Engineer: How does a binder hold a surface that mixes aromatic rings, small polar side chains and charges, mostly on strands? Our target is a HAF family extracellular repeat from Kibdelosporangium aridum, and our binder is a nanobody, numbered sequentially along its chain.

Target: MITGTVQQGSVSYAVRWERNGSITKLDALPGGQSAEGTEINDTGMIVGWSLDAGGESRPVRWAADGSVTDLGVLRGHVWGYAEAVSNNGMAVGRSIGTNVRGVRWSR

Starting nanobody: QVQLQESGGGLVQPGGSLRLSCAASGSISSFIATGWYRQPPGKQREWVATILSSGALAYADSVKGRFAISRDNAKNTVYLQMNDLKPEDTAVYYCNADSRSYRSWGQGTQVTVSS

Modelled complex:
């Protein structure tokens, strides 16, 4: 399984390419108009980012069933990105505001 | 960090148009997102529009169909075309640019929509 981003007109969406060759669209956060899948693990979990309704980039995780979770950023920060995910579901990435911090999110 | 400078603001009557420009001191194609926010008098800054590095666009509901964001990577400039302007569009307009490490802001340009 592979993840990526597909652009259709003026929007982008995250996808999972299934082993059988089909494509599963992954929803952005509620009110979010674009999203990107960055890394997938062996169980089909994907991390990346999604715009929220206020136009901010949020670190997200998509479960194998395609449901999206806003992973959140550190207190006082504004946006972030999830960059890698382990096979046990731990994610790592960045939280950004007045500074940048590496962060991890438990499964 | 890249420096951003807005221009194109001014006084315009309701129903009129303006085009804002945001010139960057460096390559805007390297940023994950560039966009526009505005701060109306006495209110908090609010999001207006975003253009992603992919070319994807996003707009606040209050401006959809009236505003259009675009960019010219060769000129390192982001634009906001504002049509059918209304008094509630009166604000200081700021451009911003997001990398994966930081956000830069311009100093702002005043837009006033008044008869």
């Amino acid at each position: 399984m592979i993840t990526g981003t597909v652009q259709q007109g003026s929007v982008s969406y995250a996808v999972r390419w299934e082993r059988n060759g089909s494509i599963t669209k992954l929803d952005a956060l509620p009110g979010g108009q674009s999203a990107e899948g960055t890394e997938i693990n062996d169980t089909g979990m994907i991390v990346g980012w999604s715009l929220d309704a206020g136009g901010e980039s949020r670190p997200v995780r998509w479960a194998a069933d395609g449901s999206v979770t806003d992973l959140g950023v550190l207190r006082g920060h504004v946006w972030g990105y999830a960059e890698a995910v382990s096979n046990n579901g731990m994610a790592v990435g960045r939280s950004i505001g007045t500074n940048v911090r590496g962060v991890r999110w438990s499964r | 960090q890249v420096q951003l400078q807005e221009s194109g603001g001014g006084l315009v009557q309701p129903g009129g148009s303006l085009r804002l420009s945001c010139a960057a001191s460096g390559s805007i194609s390297s940023f994950i997102a560039t966009g526009w926010y505005r701060q109306p008098p006495g209110k908090q800054r609010e999001w207006v529009a975003t253009i992603l590095s992919s070319g994807a666009l996003a707009y606040a509901d209050s401006v959809k169909g009236r505003f259009a964001i675009s960019r010219d990577n060769a000129k390192n400039t982001v634009y906001l075309q504002m049509n059918d302007l209304k008094p509630e569009d009166t604000a200081v307009y700021y451009c911003n640019a997001d990398s994966r490490s930081y956000r830069s802001w311009g100093q702002g340009t005043q837009v006033t929509v008044s008869s």

Analyst: It has to cover the rings while giving partners to the polar groups it buries. Every structure and outcome here is computed, and none is measured. Each round is compared with the incumbent, the best design so far.

Engineer: The first round puts glycine in place of binder Ser99, a CDR3 residue grazing the target's Trp79 and Tyr81. What's the verdict?

Analyst: Unfavourable, with much weaker predicted binding. No reliable pose emerges. Such light contacts don't explain that, though glycine may make the loop too flexible.

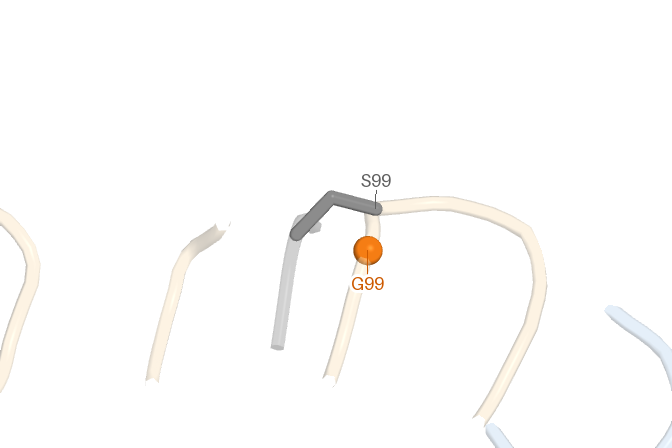
Glycine replaces Ser99, with the old side chain gray and the new residue orange; target residues, blue elsewhere, are too distant to draw. Here and below, any dashes link polar atoms that lie close in one sampled model; the description keeps to bonds found in a majority of the models.

Engineer: Next come valine in place of binder Leu52, aspartate for Ser101, leucine for Tyr102 and isoleucine for Arg103. Leu52 lies against target Trp49 and Leu51, Ser101 and Tyr102 skim target Ile96 and its surroundings, and Arg103 pairs with target Glu56 while leaning on Trp79. Would this variant lose grip?

Analyst: Yes, its predicted grip loosens sharply, leaving no settled pose. Losing packing or the salt bridge could matter, but the substitutions can't be separated.

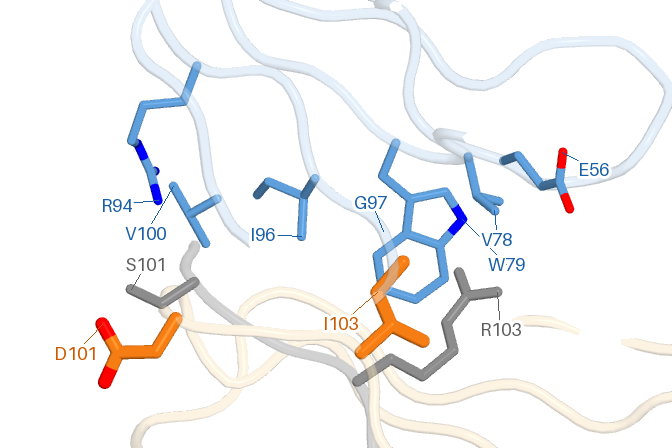
Isoleucine at 103 and aspartate at 101, with target Glu56, Trp79, Arg94 and Ile96.

Engineer: Take arginine in place of binder Leu52, proline for Ser54, valine for Leu57 and lysine for Arg103. In CDR2, Ser54 has a backbone hydrogen bond to target Gln7, and Leu57 bonds backbone to backbone with target Ser10. Upgrade or downgrade?

Analyst: A large predicted downgrade, with no dependable placement. Arginine brings charge to a hydrophobic contact and proline constrains the backbone, but neither is tested alone.

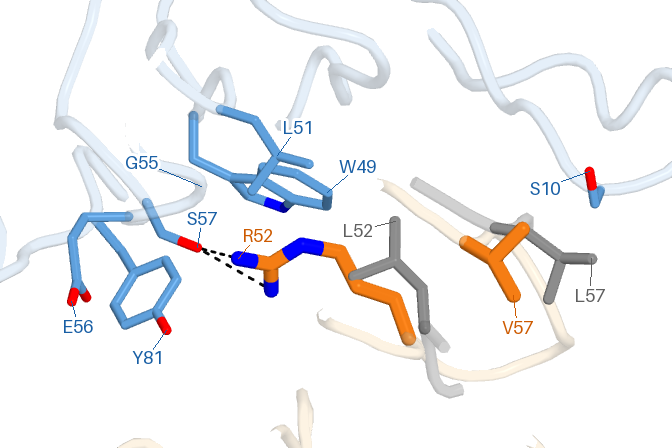
Arginine at 52 and valine at 57, with target Ser10, Trp49 and Leu51.

Engineer: What's the verdict on just asparagine in place of binder Arg103, the partner of target Glu56 and Trp79?

Analyst: Strongly unfavourable for predicted binding, and the pose becomes uncertain. This design may need the positive charge, since its own Asp98 sits close to the target's equally negative Glu56.

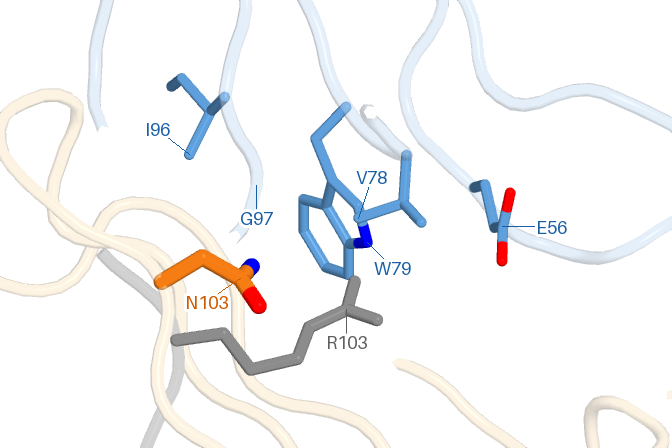
Asparagine at 103, with target Glu56, Trp79 and Ile96.

Engineer: With the longer glutamine in place of that same Arg103, would it lose grip?

Analyst: Yes, the modelled grip is far looser, again without a convincing pose. Extra reach doesn't help, which fits a need for charge in this setting.

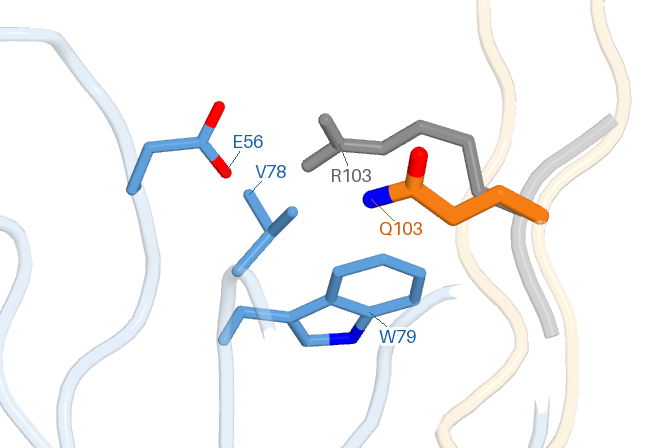
Glutamine at 103, laid onto the earlier design's pose, with target Glu56, Val78 and Trp79.

Engineer: Is isoleucine in place of binder Ser54, whose backbone bonds to target Gln7, an upgrade or a downgrade?

Analyst: Neither; a predicted sideways move, so the incumbent stays. Isoleucine only brushes target Thr5, Gln7 and Ser12. The bond goes, but binder Asp98 also no longer crowds target Glu56, so the effects may cancel.

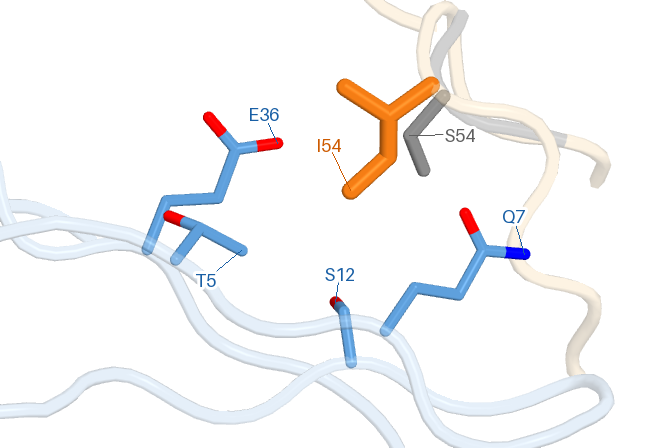
Isoleucine at 54, with target Thr5, Gln7, Ser12 and Glu36.

Engineer: And the verdict on aspartate in place of that Ser54?

Analyst: Unfavourable, with far weaker computed binding and no trustworthy pose. Since the bulkier isoleucine is tolerated, charge is the likelier problem, with target Glu36 nearby.

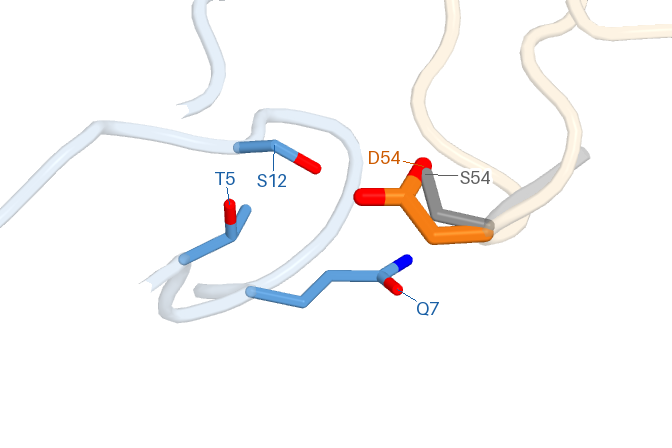
Aspartate at 54, laid onto the earlier design's pose, with target Thr5, Gln7 and Ser12.

Engineer: Now arginine in place of binder Ile32, asparagine for Ala33, glycine for Ala56 and asparagine for Asp98. In CDR1, Ile32 rests on target Tyr81 and Ala33 has no steady partner. Ala56 meets target Val11, and Asp98 lies on target Trp79 near Glu56. Would it lose grip?

Analyst: No, its predicted grip tightens, and this becomes the incumbent. Arg32 keeps the contact with target Tyr81, Asn33 hydrogen-bonds to target Ser57, and Gly56's backbone bonds to target Ser12. Asn98 only skims the rings but sheds the like charge. Binder Ser54 gains a bond to target Glu36, while framework Tyr37 loses one to target Glu56. Better polar matching probably helps, though no single substitution can take the credit.

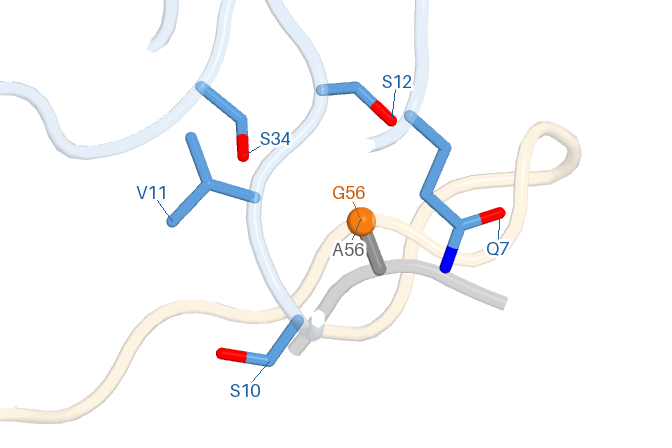
Glycine at 56, with target Gln7, Ser10, Val11, Ser12 and Ser34.

Engineer: Binder Ser101 lightly touches target Ile96 and Val100. Is tyrosine in its place an upgrade or a downgrade?

Analyst: Neither, by prediction, and it isn't kept. The ring merely grazes those residues and target Arg94, suggesting it finds no pocket.

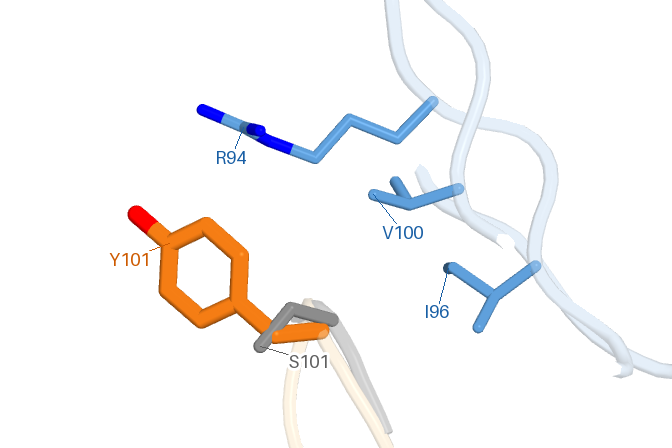
Tyrosine at 101, with target Arg94, Ile96 and Val100.

Engineer: What's the verdict on phenylalanine in place of binder Leu52, now nestled against target Ser34, Trp49 and Leu51?

Analyst: Very unfavourable for predicted binding, with no clear pose. Both residues are hydrophobic, so shape probably matters: the rigid ring may not fit where leucine does.

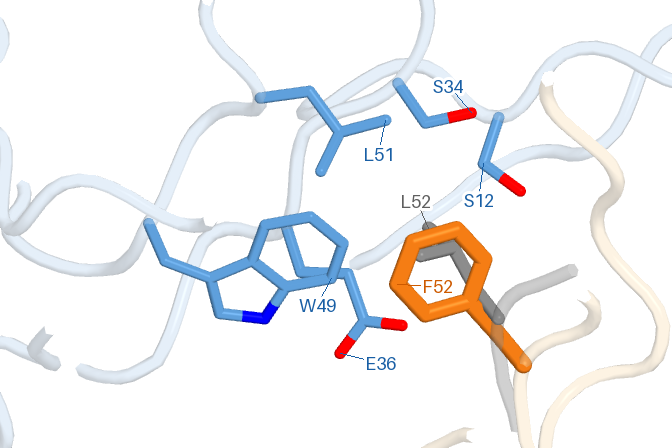
Phenylalanine at 52, with target Ser34, Glu36, Trp49 and Leu51.

Engineer: Binder Gly55 bonds through its backbone to target Gln7. With methionine in its place, would the nanobody lose grip?

Analyst: No, its expected grip stays about the same, and the incumbent stands. The backbone bond survives, and the side chain apparently adds nothing.

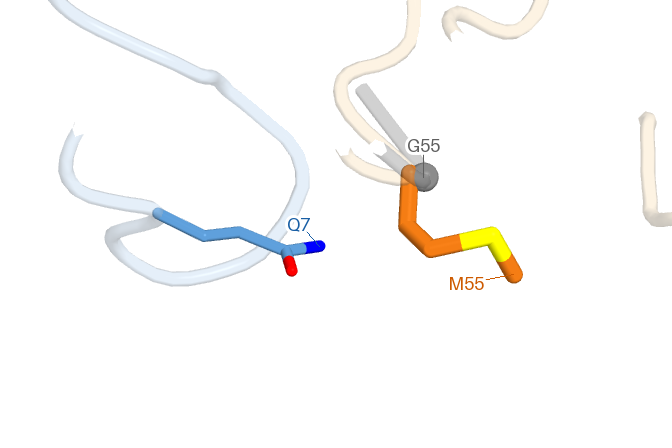
Methionine at 55, with target Gln7.

Engineer: Is glycine in place of binder Leu57, which lies against target Ser10 and pairs with its backbone, an upgrade or a downgrade?

Analyst: A predicted upgrade, and the new incumbent. Gly57 keeps that pairing and adds a backbone bond to target Ser34, while binder Asn98 settles onto target Trp79. Removing the side chain probably lets CDR2 approach more closely.

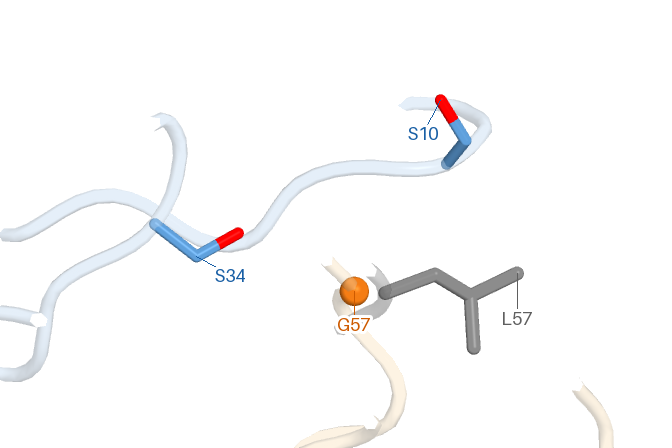
Glycine at 57, with target Ser10 and Ser34.

Engineer: Next, arginine in place of binder Ser54, aspartate for Gly56, and leucine for both Ser101 and Tyr102. Ser54 now bonds to target Ser12 and Glu36, and Gly56 to Ser12. Ser101 rests on target Val100, and Tyr102 brushes target Trp79. The verdict?

Analyst: Unfavourable, with much weaker predicted binding. Arg54 forms a salt bridge with target Glu36 and Asp56 bonds to target Ser12 and Ser34, while the leucines hardly engage. But binder Arg32 loses target Trp49, Asn33 loses target Ser57, and Thr50 loses target Leu51. The local gains may come at the cost of the overall fit.

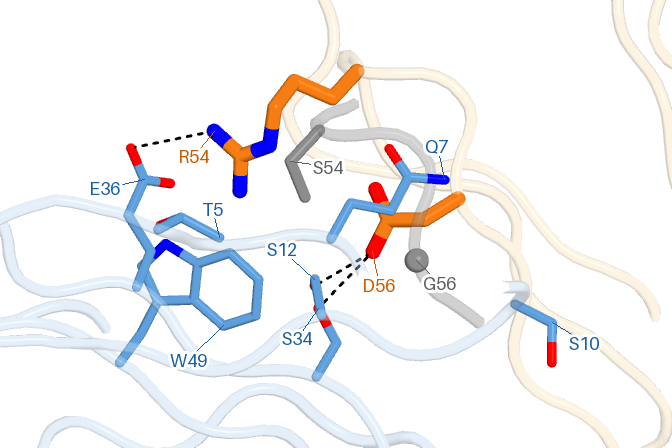
Arginine at 54 and aspartate at 56, with target Thr5, Ser12, Ser34 and Glu36.

Engineer: Consider asparagine in place of binder Gly56 and Gly57, leucine for Ala58 and aspartate for Arg100. The glycines bond to the target's serines, Ala58 meets target Gln33, and Arg100 pairs with target Glu83 while lying against Arg94. Would it lose grip?

Analyst: Yes, badly in the prediction, which finds no firm pose. Crowding CDR2 and reversing the charge facing target Glu83 are both plausible causes.

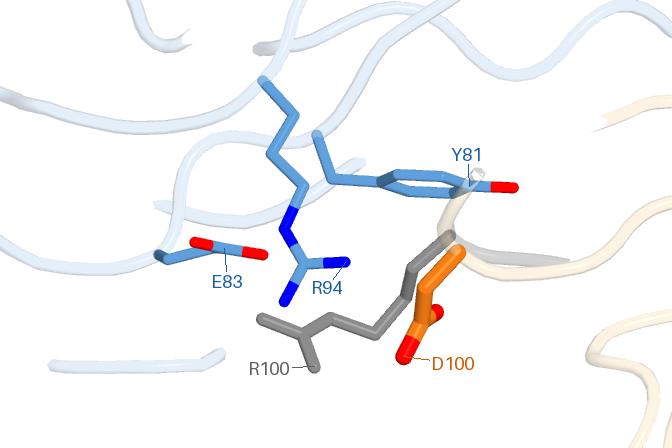
Aspartate at 100, with target Tyr81, Glu83 and Arg94.

Engineer: Is methionine in place of binder Tyr102, at the fringe of target Trp79, an upgrade or a downgrade?

Analyst: Neither; predicted binding hardly moves, and tyrosine stays. Methionine only glances off target Trp79 and Ile96, so the position seems peripheral.

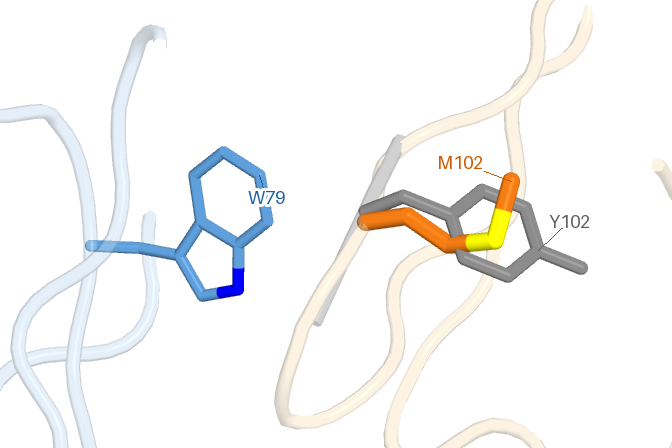
Methionine at 102, with target Trp79.

Engineer: On this incumbent, binder Arg103 still pairs with target Glu56 and leans on Trp79. What's the verdict on asparagine in its place here?

Analyst: Favourable: predicted binding improves, and it becomes the incumbent. Asn103 keeps the contact with target Trp79 without the salt bridge. Binder Arg32 fits against target Glu83 and Asn33 engages target Ser57 more fully, though Gly56 loses its bond to target Ser12.

The same substitution fares far worse on the starting design. Perhaps, with binder Asp98 now neutral, there is no repulsion for arginine to offset, but the other intervening substitutions could also be responsible.

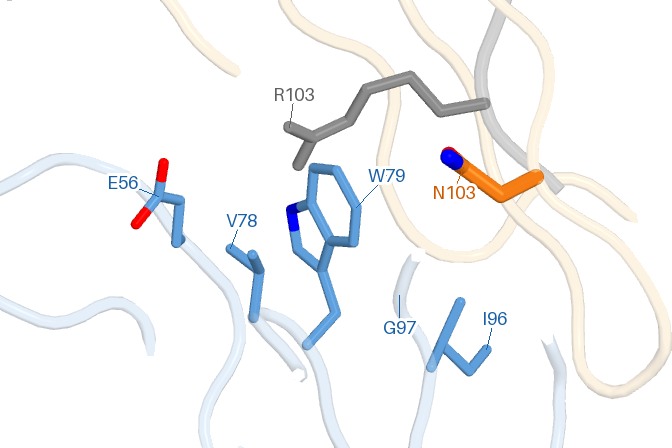
Asparagine at 103, with target Glu56, Trp79, Ile96 and Gly97.

Engineer: Binder Arg32 lies across target Trp49 and Tyr81 and forms a salt bridge with Glu83. With threonine in its place, would the nanobody lose grip?

Analyst: Yes, its modelled grip loosens greatly. Threonine still meets both rings, but the salt bridge goes, and binder Asn33 loses some of its hold on target Ser57. Arginine's reach and charge both appear to count.

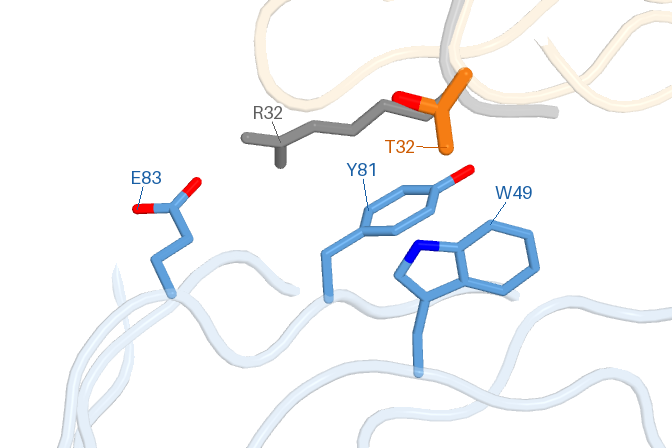
Threonine at 32, with target Trp49, Tyr81 and Glu83.

Engineer: Binder Gly56 now just skirts target Gln7, Ser10, Val11, Ser12 and Ser34. Is serine in its place an upgrade or a downgrade?

Analyst: A large predicted downgrade. Serine bonds to target Ser12, but binder Arg32 loses target Trp49 and its salt bridge with Glu83. Even a small side chain here may shift the nanobody, which would also fit the results for the variants containing aspartate or asparagine at 56.

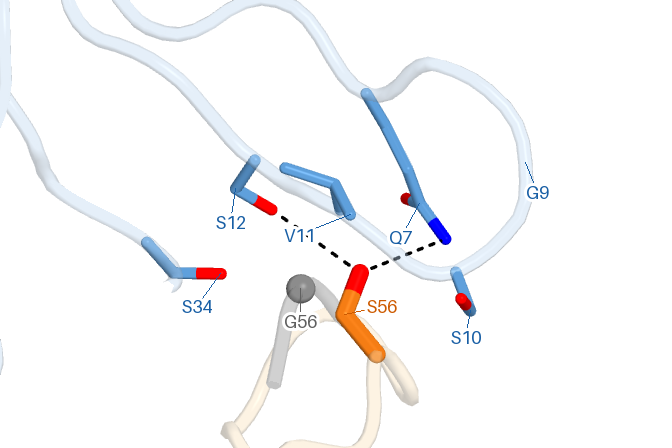
Serine at 56, with target Gln7, Ser10, Val11, Ser12 and Ser34.

Engineer: Which design comes out best overall?

Analyst: The one carrying Arg32, Asn33, Gly56, Gly57, Asn98 and Asn103. Its predicted binding is far better than the start's, and its modelled interface is confident.

Final nanobody: QVQLQESGGGLVQPGGSLRLSCAASGSISSFRNTGWYRQPPGKQREWVATILSSGGGAYADSVKGRFAISRDNAKNTVYLQMNDLKPEDTAVYYCNANSRSYNSWGQGTQVTVSS

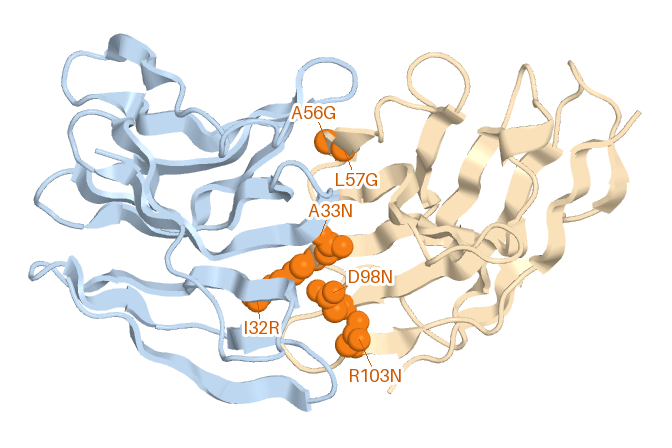
The whole final complex, target pale blue and binder pale orange, with side chains that differ from the start as orange spheres.

Engineer: So what does this target want from a binder?

Analyst: The predictions favour a long, positive side chain at binder 32, crossing the target's Trp49 and Tyr81 to reach Glu83, which binder Arg100 also engages. Asparagine at 33 suits the target's Ser57.

In CDR2 they favour leucine at 52 against target Leu51, serines at 53 and 54 bonding to target Glu36, and glycines at 56 and 57, letting the backbone lie close to target Ser10 and Ser34. Around target Trp79 they favour neutral asparagines at binder 98 and 103, though the gain at 103 appears only after the other substitutions. In the framework, Tyr37 bonds to target Glu56 and Trp47 covers target Gly54 and Gly55.

Binder positions 55, 101 and 102 tolerate the single substitutions tried, without benefit. The predictions argue against threonine at 32, phenylalanine at 52, aspartate at 54, side chains at 56 and glycine at 99, and against any new hydrogen bond bought by disturbing the contacts of binder Arg32.